The target is a class II aldolase/adducin N-terminal domain-containing protein from the FCB group.

Target sequence: MVIQKWTAKMKPMQRPEFIETLKELNHLYRKHGRVVWSRVHNELYGGHVIFMERDFPDIQTLDTDETHSLEPDIFETKVRLLESVVPGSVVVTHYHAVDMA

Starting antibody Fv, numbered sequentially along each chain: VH: DVQLQESGPSLVKPSQTLSLTCSVTGDVERGRILSWIRKFPGNRLEYMGYVLKRGRAVYNPSLKSRISITRDTSKNQYYLDLNSVTTEDTATYYCANWPFDYWGQGTLVTVSA VL: DIVLTQSPATLSVTPGNSVSLSCRASQSVMKILHWYQQKSHESPRLLIKYASQRESGIPSRFRGRGRGTRFRLSINSVETEDFGMYFCQQQSVLTATFGGGTKLEIK

A model of the two together, with the target as the first chain:
């Protein structure tokens, strides 16, 4: 299993707009057959960090999903989403799930 | 199908503003995100920026102080303004839709005294 | 900024032979890399999107591959209409860059 994790630092007072835009982005992701963002968390204290994740069975499924990343409606919504975060603060990382069984 | 057509002056003097128009006809929904790209002598391509359906523009940081990309939705026209041009801005200028499957024919702009 | 380095700058080939063109990114672009052809006096034409997806109407002799930082465009059995410039291009959410191009010319 592959996990895509997205993190960013929120601009002041922008969290409500970010969340509303993210809900719209997930709606568009569903429209295009994409895996939606889930496990959306705000940092509890101090910093204004938000993160979210998407899960894939393998890297090939992630690659196929990402061929929708530049659909015009998705692209426009991503531009709006980024207006709510500190420029340059976005970090995207990918993980293999470790079997603990 | 969509058709894109650039228009504007072919000669601009240094320090002036270069102003170009992209006209979109046919399936105008394909122009909802409209980009400007230029090709320098020597075949180097540079992405200049784009304008979204709602009017927000995003620019190449190297041009950000000099560039403006705007639109008039009632005319299906998109505009490029590049301020304070120099001979280094001599290029063929293209407009292209998103996701870049349609390009205008290009217009050569020479910056010369 | 992401720099795309194309090699070779010029590639001379006899029609019927096969070639491979290189594009290297200074940092990962995953599979969000596109290939364009530009013939003399023509506008750029999209060939391959997302590293490996041929655009509609593009002959099967064109094949793209790669992910991350290393990408290749292969042309099997080059035809005379294939000569011209080839560019790779990346698109992130807020930026786009083109490679310097490879000129494919008749040997």
């Amino acid at each position: 299993m592959v996990i895509q994790k997205w993190t960013a630092k929120m601009k002041p007072m922008q969290r409500p707009e970010f969340i509303e835009t993210l809900k719209e982005l997930n709606h568009l992701y569903r429209k295009h057959g994409r895996v939606v963002w889930s496990r959306v968390h705000n940092e509890l204290y101090g910093g204004h960090v938000i993160f979210m994740e998407r899960d894939f069975p393998d890297i090939q499924t992630l690659d196929t999903d990402e061929t929708h990343s530049l659909e015009p409606d998705i692209f426009e919504t991503k531009v709006r989403l980024l207006e709510s975060v500190v420029p340059g603060s976005v970090v995207v990382t990918h993980y293999h799930a470790v079997d603990m069984a | 199908d969509v058709q894109l057509q650039e228009s504007g002056p072919s000669l601009v003097k240094p320090s002036q503003t270069l102003s170009l128009t992209c006209s979109v006809t046919g399936d105008v929904e394909r122009g909802r995100i409209l980009s400007w790209i230029r090709k320098f002598p020597g075949n180097r391509l540079e992405y200049m920026g784009y304008v979204l359906k709602r009017g927000r523009a995003v620019y190449n940081p190297s041009l950000k102080s000099r560039i403006s990309i705007t639109r008039d939705t009632s005319k299906n026209q998109y505009y490029l303004d590049l301020n304070s041009v120099t001979t280094e801005d001599t290029a063929t200028y293209y407009c292209a839709n998103w996701p870049f499957d349609y390009w205008g024919q290009g217009t050569l702009v020479t910056v010369s005294a | 900024d992401i720099v795309l380095t194309q090699s070779p700058a010029t590639l001379s080939v006899t029609p019927g032979n096969s070639v491979s063109l290189s594009c290297r990114a200074s940092q990962s672009v995953m599979k969000i890399l596109h290939w364009y052809q530009q013939k003399s006096h023509e506008s750029p034409r999209l060939l391959i999107k997302y590293a490996s997806q041929r655009e509609s109407g593009i002959p099967s002799r064109f094949r793209g591959r790669g992910r991350g930082t290393r990408f290749r465009l292969s042309i099997n059995s080059v035809e005379t209409e294939d000569f011209g410039m080839y560019f790779c291009q990346q698109q992130s959410v807020l930026t786009a860059t083109f490679g310097g191009g490879t000129k494919l010319e008749i040997k």

All structures and binding effects here are computed rather than measured, and may be mistaken.

If VH R32V + VL Q91F + VL L94N is engineered into the starting design, the target is predicted to find it a looser partner. VH V32 still touches target P72 but cannot form the arginine's salt bridge to E76. VL F91 meets target F75 instead of L70, and polar VL N94 only grazes L82, which the leucine lay against. Any of these changes could contribute, and the starting design remains the template.

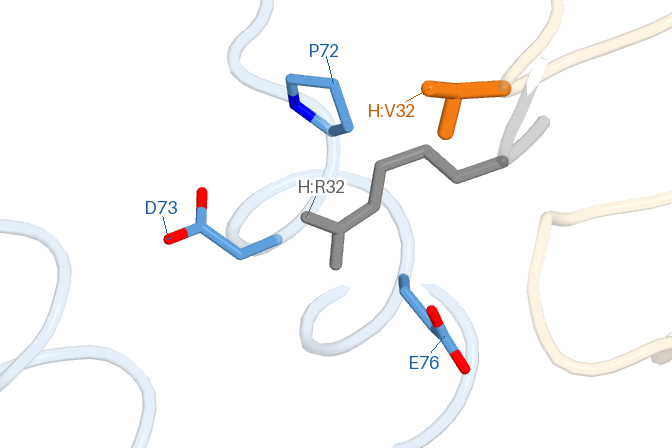
VH R32V near target P72, D73 and E76, with the old side chain gray, the new one orange and target residues blue. Each close-up shows one of several predicted models, with close polar atoms joined by dashes; some don't hold up in repeat predictions, and the text doesn't count them.

In silico, the affinity of VH R54K + VL Q91D falls far below the template's. The complex cannot be modelled reliably, so the new contacts are unknown. VH R54 sits near the like-charged target R80, and lysine keeps that charge. VL Q91 rests against target L70, a nonpolar neighbor that probably suits aspartate poorly. Neither mutation is kept.

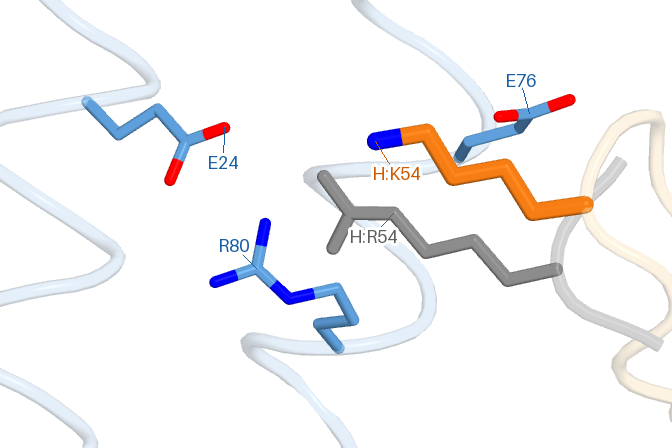
VH R54K with target E24, E76 and R80.

Computationally, the design carrying VH Y50F + K53S + R56Y binds less well than the template. VH F50 keeps target F75 and adds V79, while VH S53 hydrogen-bonds to E76, which the lysine only brushed. VH Y56, however, replaces a salt bridge to target E83 with uncharged contacts to E83 and V79, and VL V93 loses K78 and L82. These losses may outweigh the gains, and the template stands.

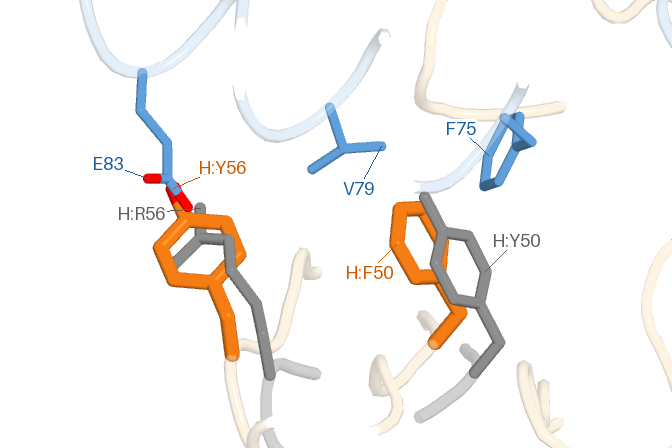
VH R56Y and Y50F with target F75, V79 and E83.

The VH W98H + VL I32K + VL Q91V design is expected to keep roughly the template's affinity. VH H98 holds target L70 and F75 but gives up the tryptophan's contact with P72 and its hydrogen bond to the L70 backbone. VL K32 leaves L70 for a salt bridge with target E66, though this brings it near the positive K78. VL V91 touches L70 as the glutamine did. Gains and losses may cancel, and the template is unchanged.

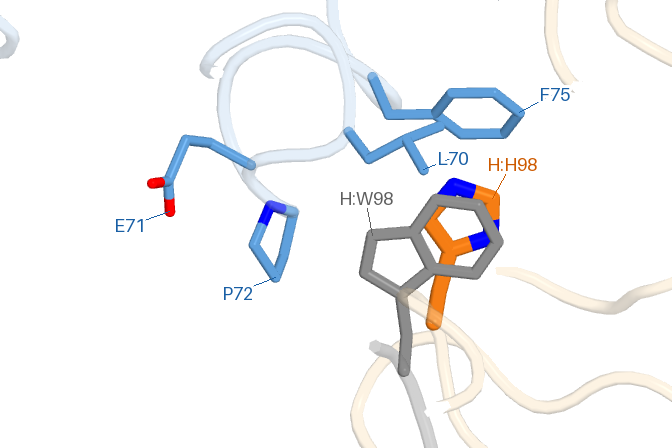
VH W98H with target L70, E71, P72 and F75.

With VL I32W + Q91W + L94N built in, the target is predicted to find the antibody a much looser partner. No dependable binding mode emerges. VL I32 and Q91 both touch target L70, so two tryptophans could crowd that spot, while VL N94 removes a hydrophobic partner for L82. The design is dropped.

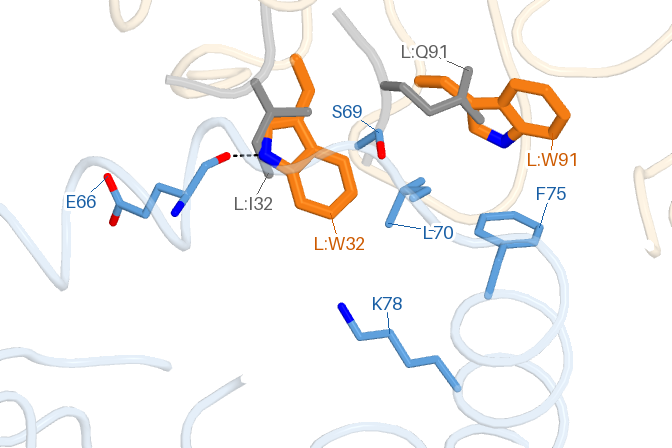
VL I32W and Q91W with target E66, S69, L70, F75 and K78.

In silico, the affinity of VL Y50H + V93D is on par with the template's. Like tyrosine, VL H50 offers a flat ring and a hydrogen-bond donor, and it preserves both the bond to the target T67 backbone and the contacts with T67 and L70. VL D93 loses the valine's hold on target K78, V79 and L82 and only skims F75. New contacts from VH P99 to L70 and VL L94 to V79 may compensate. The template stays.

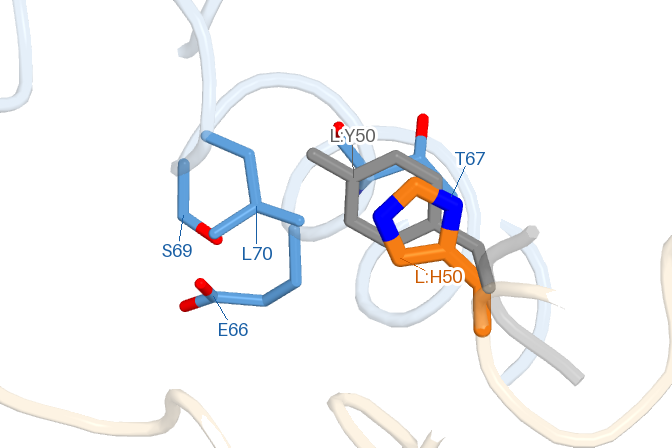
VL Y50H with target E66, T67, S69 and L70.

Computationally, the design carrying VH K53R + W98L binds better than the template. Where the lysine hardly reached target E76, VH R53 forms a salt bridge and a backbone hydrogen bond with it, and also lies along P72 and D73. VH L98 keeps only F75 of the tryptophan's partners, and VH R32 loses P72 and its own bridge to E76. VH L52 and VL L94 pick up target F75. Arginine's fit to this acidic patch is a plausible source of the gain, though neither mutation is tested alone. This design becomes the template.

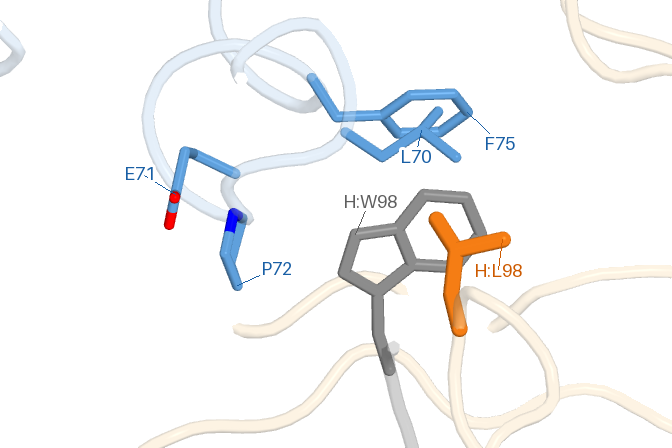
VH W98L with target L70, E71, P72 and F75.

The VH L52P + V58T + L98M design is expected to lose much of its affinity. Its placement on the target is too uncertain to read contacts from. In the template, these three residues cover target F75 and V79 between them. Proline may distort CDR-H2, and threonine brings a hydroxyl to a nonpolar contact. The mutations are discarded.

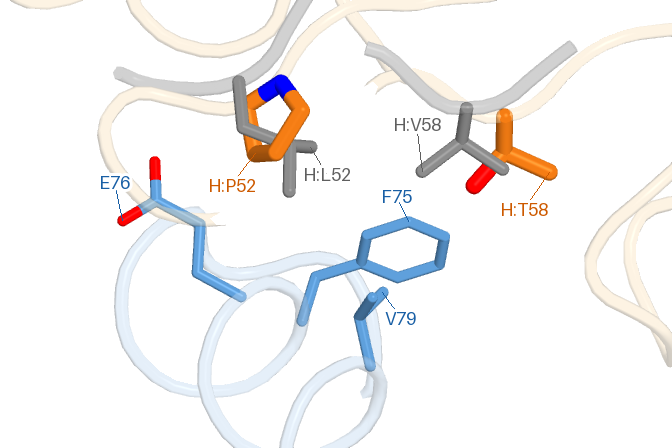
VH L52P and V58T with target F75, E76 and V79.

If VH L52F + R53N + L98P is introduced, the modelled pairing with the target is far looser. VH F52 retains the leucine's contacts with target F75, E76 and V79. The short, neutral VH N53 loses the arginine's whole network around E76, and VH P98 leaves F75 and scarcely reaches L70. VH R56 also comes close to the like-charged target R80. The lost anchors probably matter, and the template is retained.

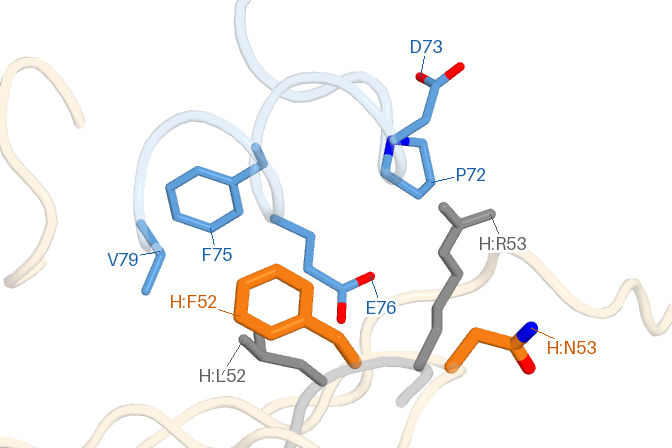
VH L52F and R53N with target P72, D73, F75, E76 and V79.

In silico, the affinity of VL I32R + E55M declines relative to the template. VL R32 forms a salt bridge with target E66, which the isoleucine only grazes in this template, and VL 55 has no lasting target contact as either residue. VL L94 loses target F75 and V79, but VH R32 regains its bridge to E76. The contacts do not clearly explain the decline, and the design is set aside.

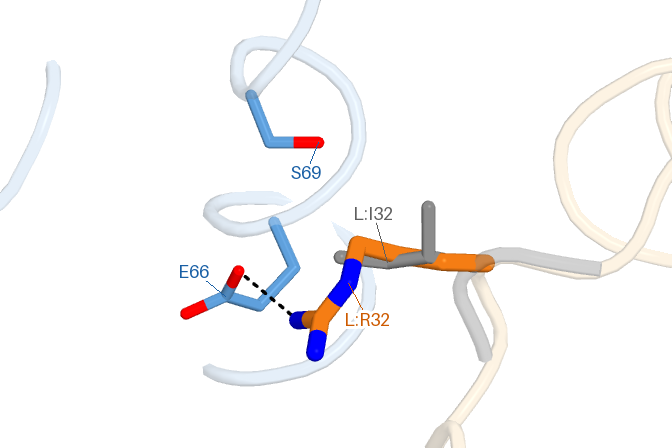
VL I32R with target E66 and S69.

Computationally, the design carrying VH Y50L + VL Y50A binds far less well than the template. VH L50 still meets target F75, although VH I33 no longer does. VL A50 touches T67 but lacks the tyrosine's backbone hydrogen bond and its reach to L70. Since histidine preserved both in a design of unchanged predicted affinity, their loss is a likely contributor. Both tyrosines stay.

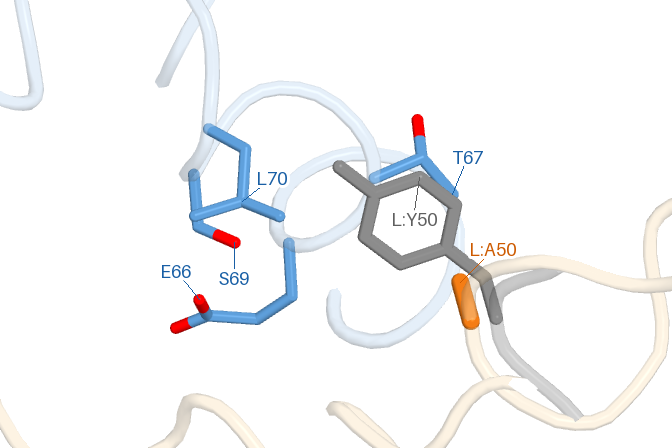
VL Y50A with target E66, T67, S69 and L70.

The VH I33T + VH L52M + VL Y50R design is expected to lose affinity sharply. The model settles on no trustworthy arrangement. The mutations alter the hydrophobic cover that VH I33 and L52 give target P72, F75 and V79, and swap the VL ring against T67 and L70 for a flexible, charged chain. Their effects cannot be separated, and none is carried forward.

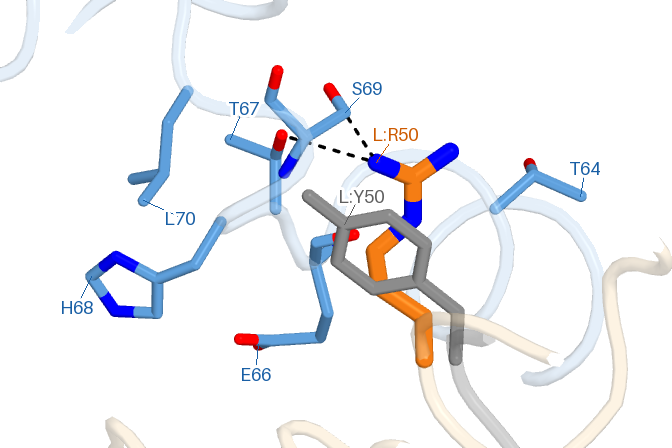
VL Y50R with target T64, E66, T67, H68, S69 and L70.

If VL M30L + K31V + Q91V is engineered into the template, the target is predicted to find it a tighter partner. VL L30 keeps the methionine's contact with target H94 and adds E66. VL V31 still touches D63, where the lysine formed no salt bridge, and VL V91 gives L70 a compact nonpolar neighbor. VH R32 recovers target P72 and its bridge to E76, while VH L52 and VL L94 let go of F75. Branched hydrophobic side chains may fit this surface better, but the credit belongs to the set, which becomes the template.

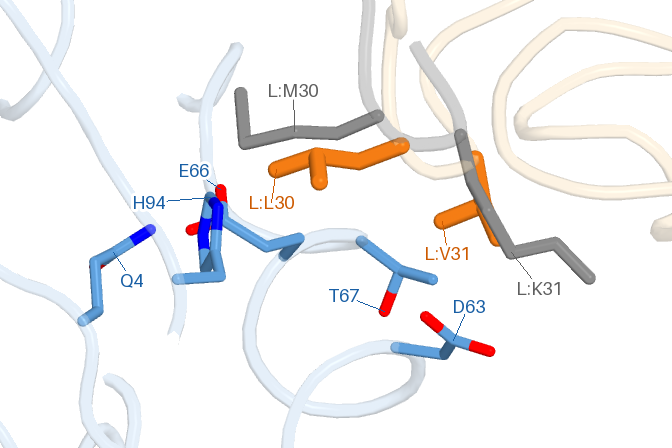
VL M30L and K31V with target Q4, D63, E66, T67 and H94.

In silico, the affinity of VL Y50S + V93S drops steeply from the template's. VL S50 touches target T67 but loses the L70 contact and the hydrogen bonds to the T67 and L70 backbone. VL S93 disengages from target F75, K78, V79 and L82, and VH R32 loses its bridge to E76. An earlier design tolerated aspartate at VL 93, so suspicion falls more on the missing ring. The template is kept.

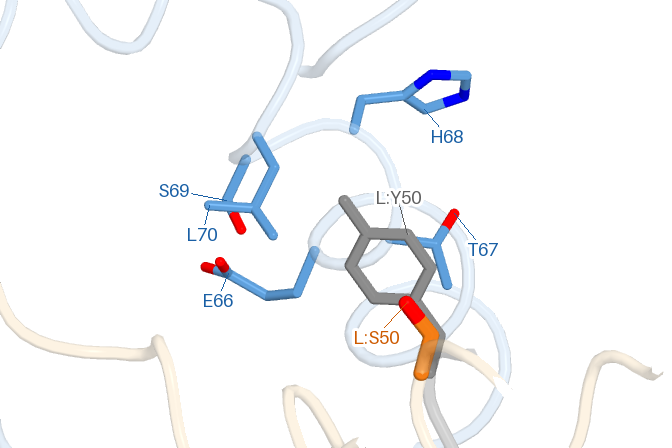
VL Y50S with target E66, T67, H68, S69 and L70.

Computationally, the design carrying VH Y50A + VL L94F compares unfavorably with the template in binding. VH A50 is too short to reach target F75 and V79 as the tyrosine does, and VL F94 merely keeps the leucine's contact with L82. VH I33 loses F75 and VH R32 loses E76, despite new backbone hydrogen bonds to E76 from VH R53 and R54. Thinner cover over F75 is a reasonable explanation, and the design is not adopted.

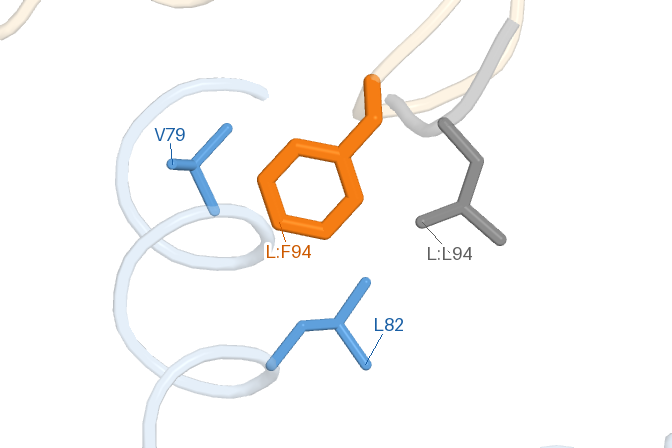
VL L94F with target V79 and L82.

The VH I33E + VH L98I + VL Y50L design is expected to lose a great deal of affinity. VH E33 trades contacts with target P72, F75 and E76 for a negative charge beside E76, which probably repels it. VH I98 makes only glancing contact with F75, and VL L50 keeps T67 but loses L70 and the backbone hydrogen bonds. The template again stands.

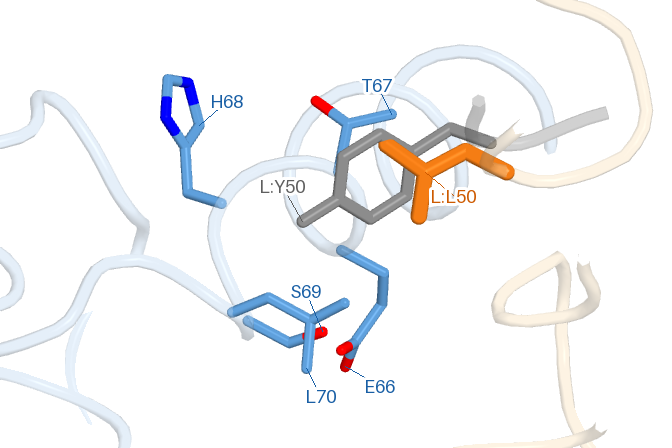
VL Y50L with target E66, T67, H68, S69 and L70.

The best design carries VH K53R + W98L and VL M30L + K31V + Q91V. It is predicted to bind far better than the starting design, with a confidently modelled interface.

Final design: VH: DVQLQESGPSLVKPSQTLSLTCSVTGDVERGRILSWIRKFPGNRLEYMGYVLRRGRAVYNPSLKSRISITRDTSKNQYYLDLNSVTTEDTATYYCANLPFDYWGQGTLVTVSA VL: DIVLTQSPATLSVTPGNSVSLSCRASQSVLVILHWYQQKSHESPRLLIKYASQRESGIPSRFRGRGRGTRFRLSINSVETEDFGMYFCQQVSVLTATFGGGTKLEIK

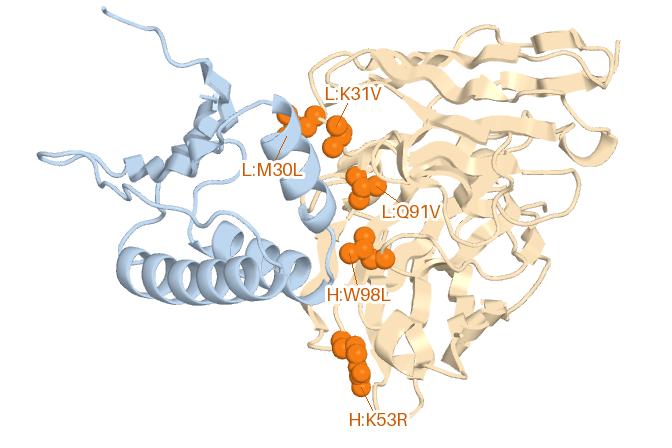
The final complex, with the target pale blue, the binder pale orange and the side chains that differ from the start as orange spheres.

For this target, the predictions favor hydrophobic cover over L70, P72, F75, V79 and L82. VH I33, Y50, L52 and L98 supply it around P72, F75 and V79, VL I32 and V91 at L70, and VL V93 and L94 toward L82. VL 50 appears to need a ring that can hydrogen-bond to the target T67 backbone, either tyrosine or histidine. Arginines suit the acidic residues, with VH R32 at target E76, VH R56 at E83 and the framework residue VL R67 at D63. Arginine is also favored at VH 53, although its contacts vary between models, and VL L30 and V31 suit the edge by target H94, E66 and D63.

The predictions disfavor an acid beside target E76, bulky or acidic residues at VL 91, nonaromatic residues at either chain's position 50, and replacing VH L52 or VL L94. An added salt bridge to target E66 brings no evident predicted gain. Every design combines mutations, so these preferences for single positions remain inferences.